Q: A lone tyrosine stands among the leucines and charged side chains of a site on the Bacillaceae UPF0178 protein AWM68_16165. What suits this surface?

The target is: MEKLIGNVFVDADACPVVIKEEINKFSKKFNFEPIFVTSYAHASSTDQPGRWILVDASPEEVDLYIHNHSKQNDLVVTQDHALASLLLSKGVYVITPRGKQFQENEMERVLHERYMSAKARRSGKHSKGPAKFKKEDTERFCTVFCEILSNVEGK

The starting minibinder, of 81 residues, is: QEEFEEVLERFIRVVLKFFYRDEIPPDMRDELEEIYERFKELLSPEVREALEEFFDLLVIKGDFSEASIAFFRFMKRFNRQ

A: Every structure here is a model, and each effect on binding comes from a calculation, not a measurement. The binder meets the target mainly through helices 1 and 4. Each candidate is compared with the parent sequence, the best design so far.

Q: What does F19→M + K76→P do?

A: Predicted binding is much weaker. In helix 1, M19 keeps the phenylalanine's contacts with target A82 and R114. In helix 4, however, positions 76 and 80 both lose their salt bridges to target E104. Proline may also distort that helix, though the swaps' effects cannot be separated.

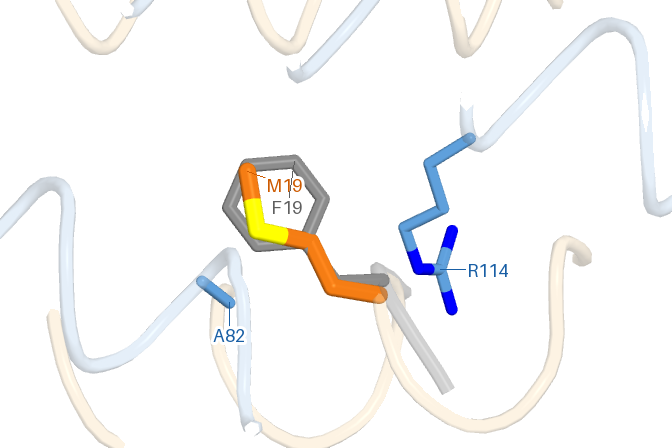
F19→M beside target A82 and R114, with the old side chain gray, the new one orange and target residues blue. Here and below, any dashes link polar atoms that lie close in one sampled model; the discussion ignores those that don't recur across predictions.

Q: And E9→D + I12→V + R21→K + F71→Y?

A: This candidate is predicted to bind far more weakly. D9 trades packing on target L64 for a hydrogen bond to target N68, and V12 leaves target L86 for H67. Y71 still meets target L86, while position 21 has no lasting contact either way. Poorer cover of the target's leucines may contribute.

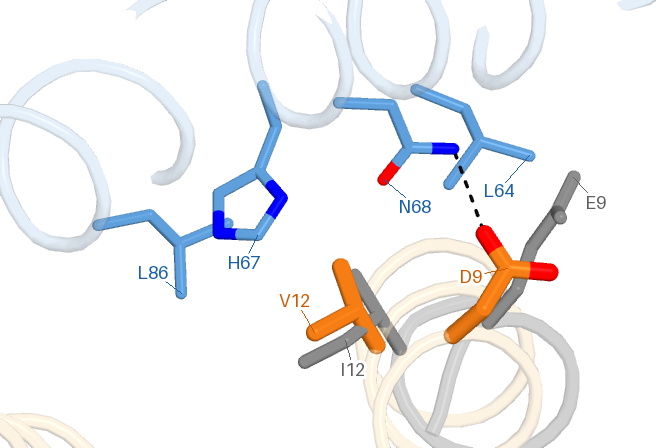
I12→V and E9→D with target L64, H67, N68 and L86.

Q: How about I12→V + F71→W?

A: Again, predicted binding is much weaker. V12 touches target H67 instead of L64 and L86. W71 stays against target L86, but binder M75 loses it, and binder R13 loses its salt bridge to target E61. Shrinking one side chain while enlarging another may upset their shared packing.

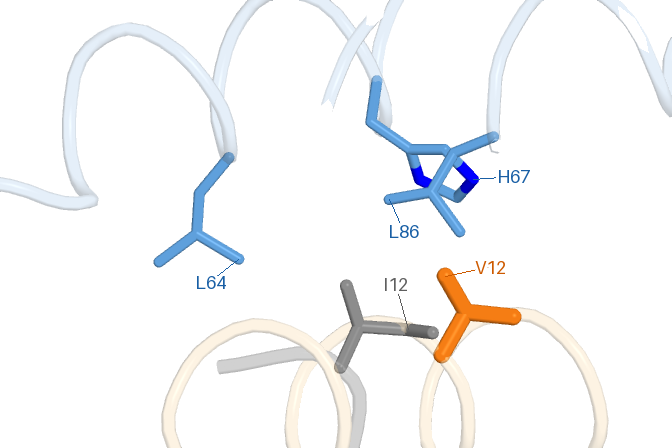
I12→V with target L64, H67 and L86.

Q: What comes of F71→H + F72→M?

A: Much weaker predicted binding. These helix 4 positions keep their partners: target L86 for 71, and target S85, M107, E108 and L111 for 72. The contacts don't explain the drop, although phenylalanines may fill this largely nonpolar surface better.

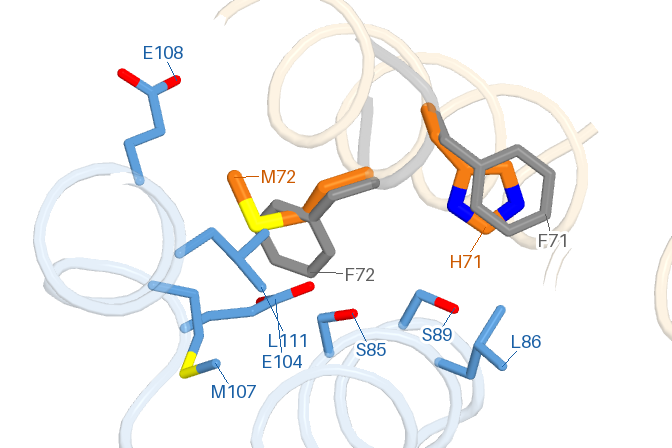
F72→M and F71→H with target S85, L86, M107, E108 and L111.

Q: How does R13→V + F64→L fare?

A: It is predicted to bind more weakly. V13 still rests on target L64 but cannot replace arginine's salt bridge to target E61, and binder I12 slips off that leucine. Binder position 64 keeps touching target Y115, so the lost charge pair is a plausible cause.

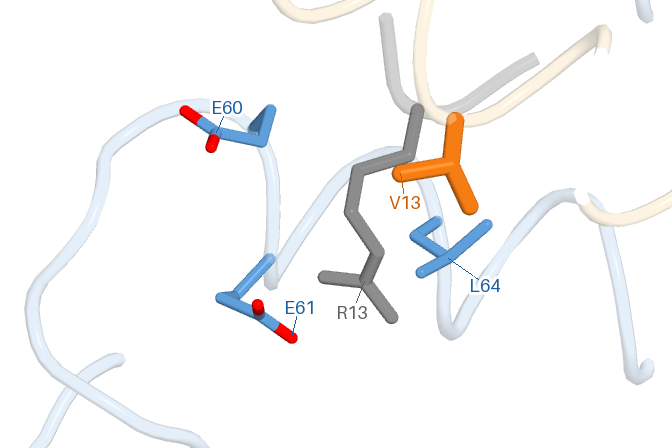
R13→V with target E60, E61 and L64.

Q: What about L16→Q + F64→L?

A: Modelled binding weakens sharply. Binder L16 lies across target E60, D63, L64 and L86, whereas glutamine reaches only the leucines, and binder I12 loses both. The new leucine at 64 only grazes target Y115. A polar amide probably sits poorly against the hydrophobic patch under helix 1.

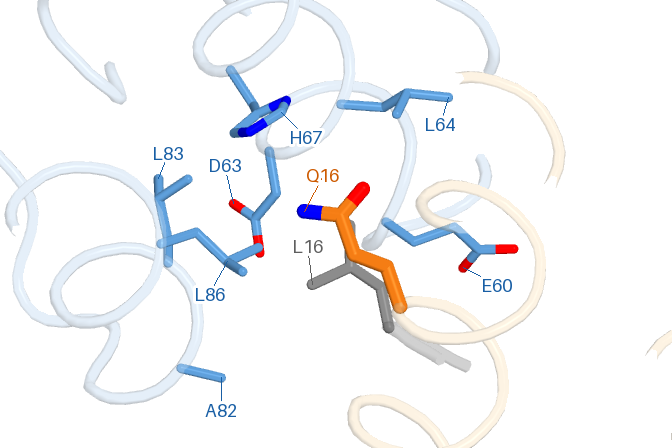
L16→Q with target E60, D63, L64 and L86.

Q: And F19→V + D22→N?

A: Predicted binding is weaker. F19 packs against target A82 and has a backbone hydrogen bond with target R114, while valine makes no stable contact. In the binder's loop, neutral N22 gives up the salt bridge to target R122. Either loss could matter.

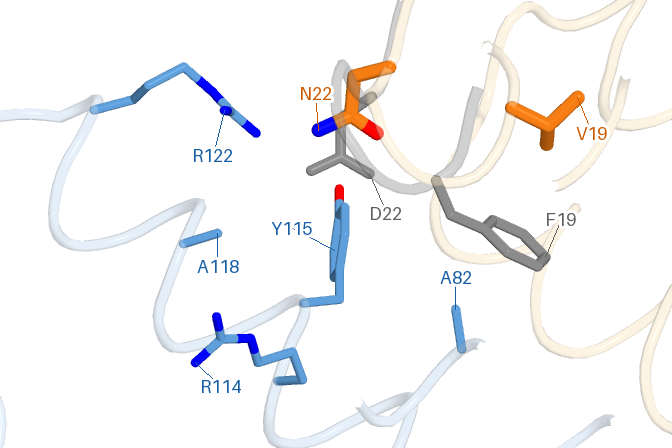
D22→N and F19→V with target A82, R114 and R122.

Q: What happens with Y20→F + S68→V + M75→A + R80→M?

A: The prediction is weaker binding. Without its hydroxyl, position 20 loses hydrogen bonds to target D63 and D80. A75 no longer reaches target L86, and M80 cannot pair with target E104. V68 gains packing on target L111 and Y115, apparently too little to compensate.

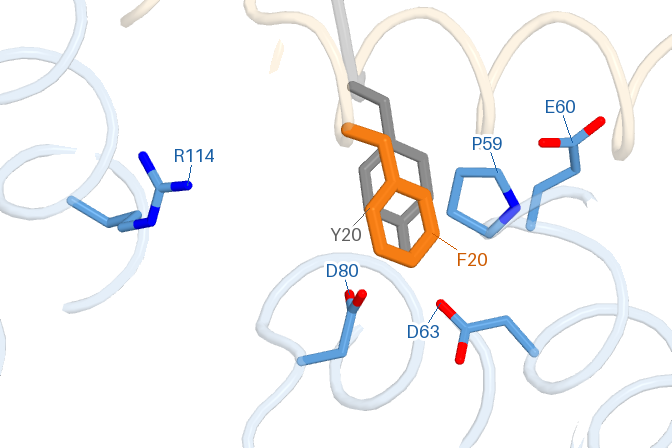
Y20→F with target P59, E60, D63 and D80.

Q: What does E66→M + M75→Y give?

A: Stronger predicted binding, so both swaps enter the parent sequence. Where M75 meets just target L86, tyrosine also reaches H67, S89 and K90, hydrogen bonding to the histidine. Position 66 has no persistent target contact before or after. The wider footprint may help, but neither swap is tested alone.

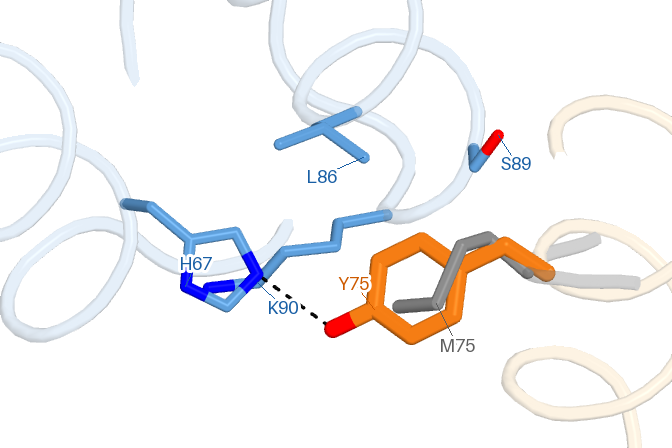
M75→Y with target H67, L86, S89 and K90.

Q: How about E9→R + Y20→K + D22→E + S65→A?

A: Predicted binding is stronger, and all four are carried forward. K20 replaces tyrosine's hydrogen bonds with salt bridges to target D63 and D80, a natural match for that acidic pair. A65 trades a hydrogen bond to target H112 for packing across H112, Y115 and M116. E22 keeps a salt bridge to target R114 and touches Y115, though here it loses R122. Position 9 stays against target N68. The credit may be shared.

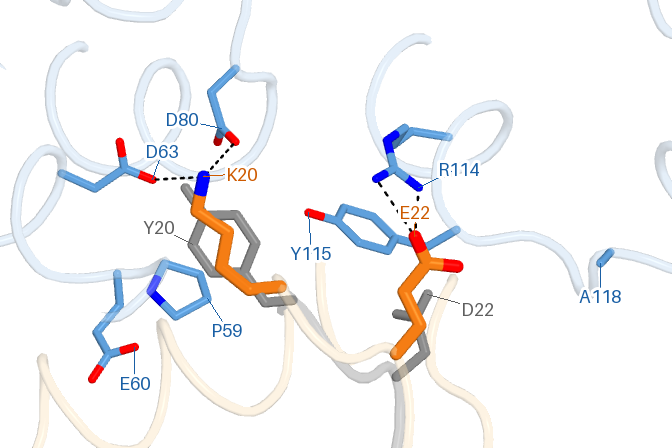
Y20→K and D22→E with target D63, D80, R114 and Y115.

Q: And A65→G + S68→A?

A: Predicted binding is about the same, and the parent sequence stays. Glycine only brushes target H112 and Y115, while A68 keeps serine's packing on target L111 and Y115. Both effects may be small, or they may cancel.

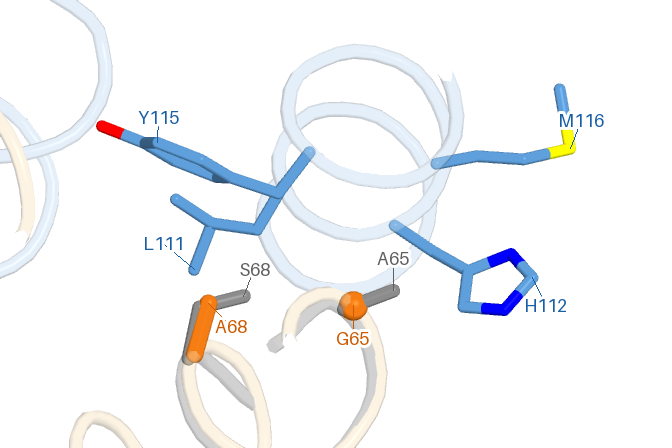
S68→A and A65→G with target L111, H112, Y115 and M116.

Q: What follows from F64→L + I69→M + F71→L + F72→Y?

A: Binding is predicted to be far weaker. Y72 leaves target M107, E108 and L111 for L88, S89 and E104, perhaps to accommodate its hydroxyl. M69 loses target H112, as does binder A65. The new leucines at 64 and 71 touch target Y115 and L86 respectively, but helix 4 seems less well seated overall.

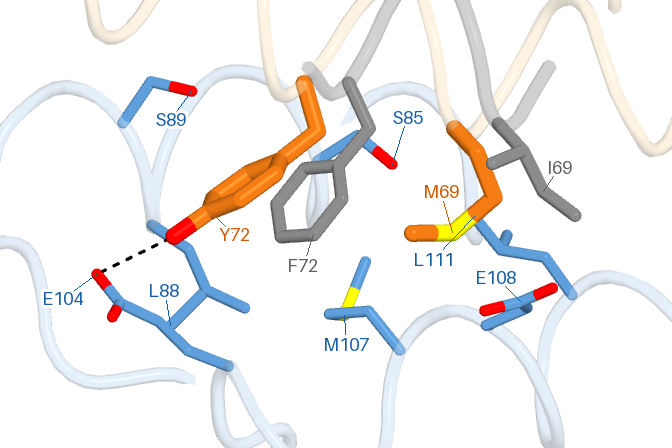
F72→Y and I69→M with target L88, S89, E104, M107, E108 and L111.

Q: How does S68→A + Y75→M do?

A: Predicted binding strengthens, making this the parent sequence. A68 holds the same target residues as serine, L111 and Y115. M75 drops tyrosine's extra contacts and keeps target L86, while binder I12 regains L86 and binder N79 regains a hydrogen bond to target S89. Alanine may favor the helix, and methionine may let its neighbors settle. A wider footprint at one position is evidently not required.

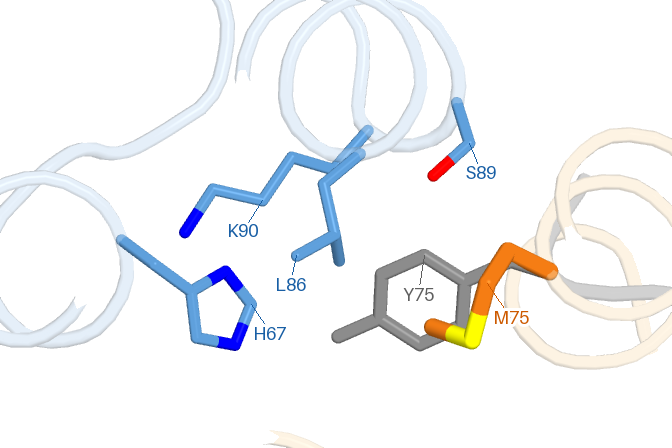
Y75→M with target H67, L86, S89 and K90.

Q: What about K20→E + A68→Y?

A: Much weaker binding is predicted. E20 loses the salt bridges to target D63 and D80 and puts a negative charge near D80, where repulsion is likely. Y68 keeps target Y115 but loses L111, and binder A65 comes off target H112 and M116, suggesting that the ring crowds this region.

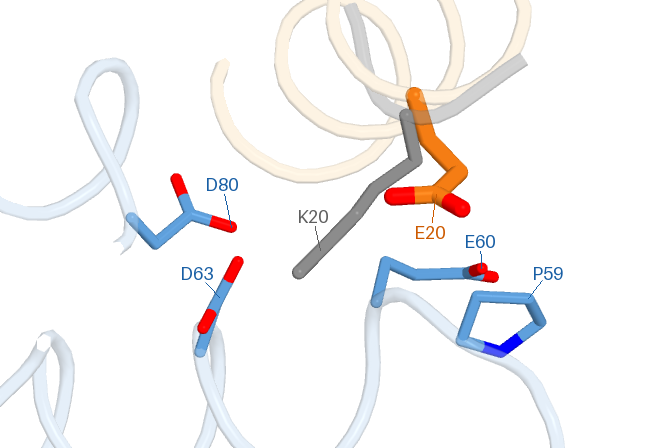
K20→E with target P59, E60, D63 and D80.

Q: And I12→V + A68→Q + F71→L + R73→I?

A: This one has far weaker predicted binding. V12 loses target L86, although L71 keeps it, and I73 touches target E108 without arginine's salt bridge. Q68 gains a hydrogen bond to target R114 but leaves Y115, and binder A65 again loses target H112 and M116. Those losses may outweigh the new bond.

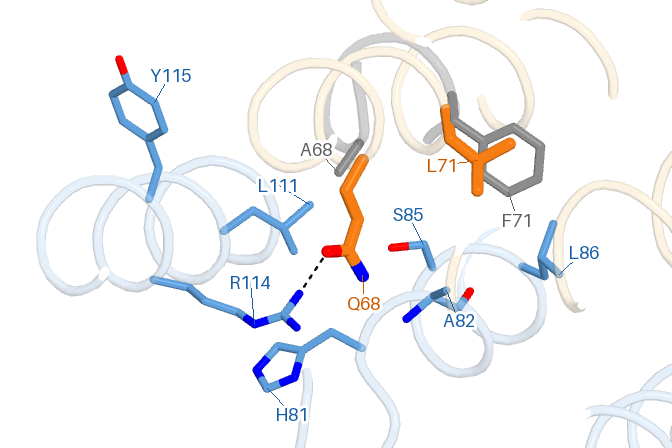
A68→Q and F71→L with target H81, L86, L111, R114 and Y115.

Q: What does I12→V + F64→L + A65→G + I69→V do?

A: Predicted binding is essentially unchanged, so the parent sequence stands. V12 exchanges target L86 for L64, and G65 loosens its packing. Meanwhile, leucine at binder position 64 meets target Y115, V69 keeps target E108 and H112, and binder M66 gains H112. Valine at 12 and leucine at 64 are thus tolerable here, which cautions against blaming them alone for earlier losses.

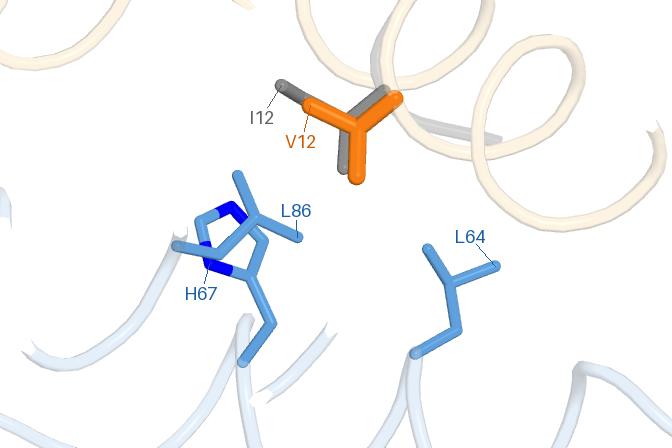
I12→V with target L64, H67 and L86.

Q: Which design comes out best overall?

A: The one carrying E9→R + Y20→K + D22→E + S65→A + E66→M + S68→A, with position 75 back at methionine. Its predicted binding is much stronger than the starting design's, and its interface is modelled with confidence.

Its sequence is: QEEFEEVLRRFIRVVLKFFKREEIPPDMRDELEEIYERFKELLSPEVREALEEFFDLLVIKGDFAMAAIAFFRFMKRFNRQ

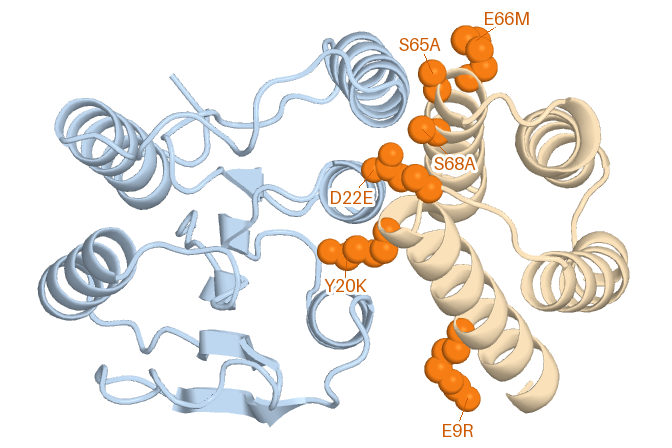
The final complex, with the target pale blue, the binder pale orange and side chains that differ from the start as orange spheres.

Q: So what does this target want from a binder?

A: The predictions favor a hydrophobic center bordered by matching charges, though combined swaps leave each position's role an inference. Binder I12, L16, F71 and M75 cover target L86, F19 meets target A82 and Y115, and F72 lies against target M107 and L111. Small side chains at 65 and 68 suit the helix bearing target Y115.

At the border, they favor positive binder residues facing target acids: R13 with E61, K20 with D63 and D80, R73 with E108, and K76 and R80 with E104. An acid at binder position 22 complements target R114 and R122.

They disfavor an acid at 20, a polar residue at 16, bulk at 68, proline within helix 4 and removal of those charge pairs. Every candidate replacing F71 or F72 is predicted to bind much more weakly, so keeping both phenylalanines is the safer choice.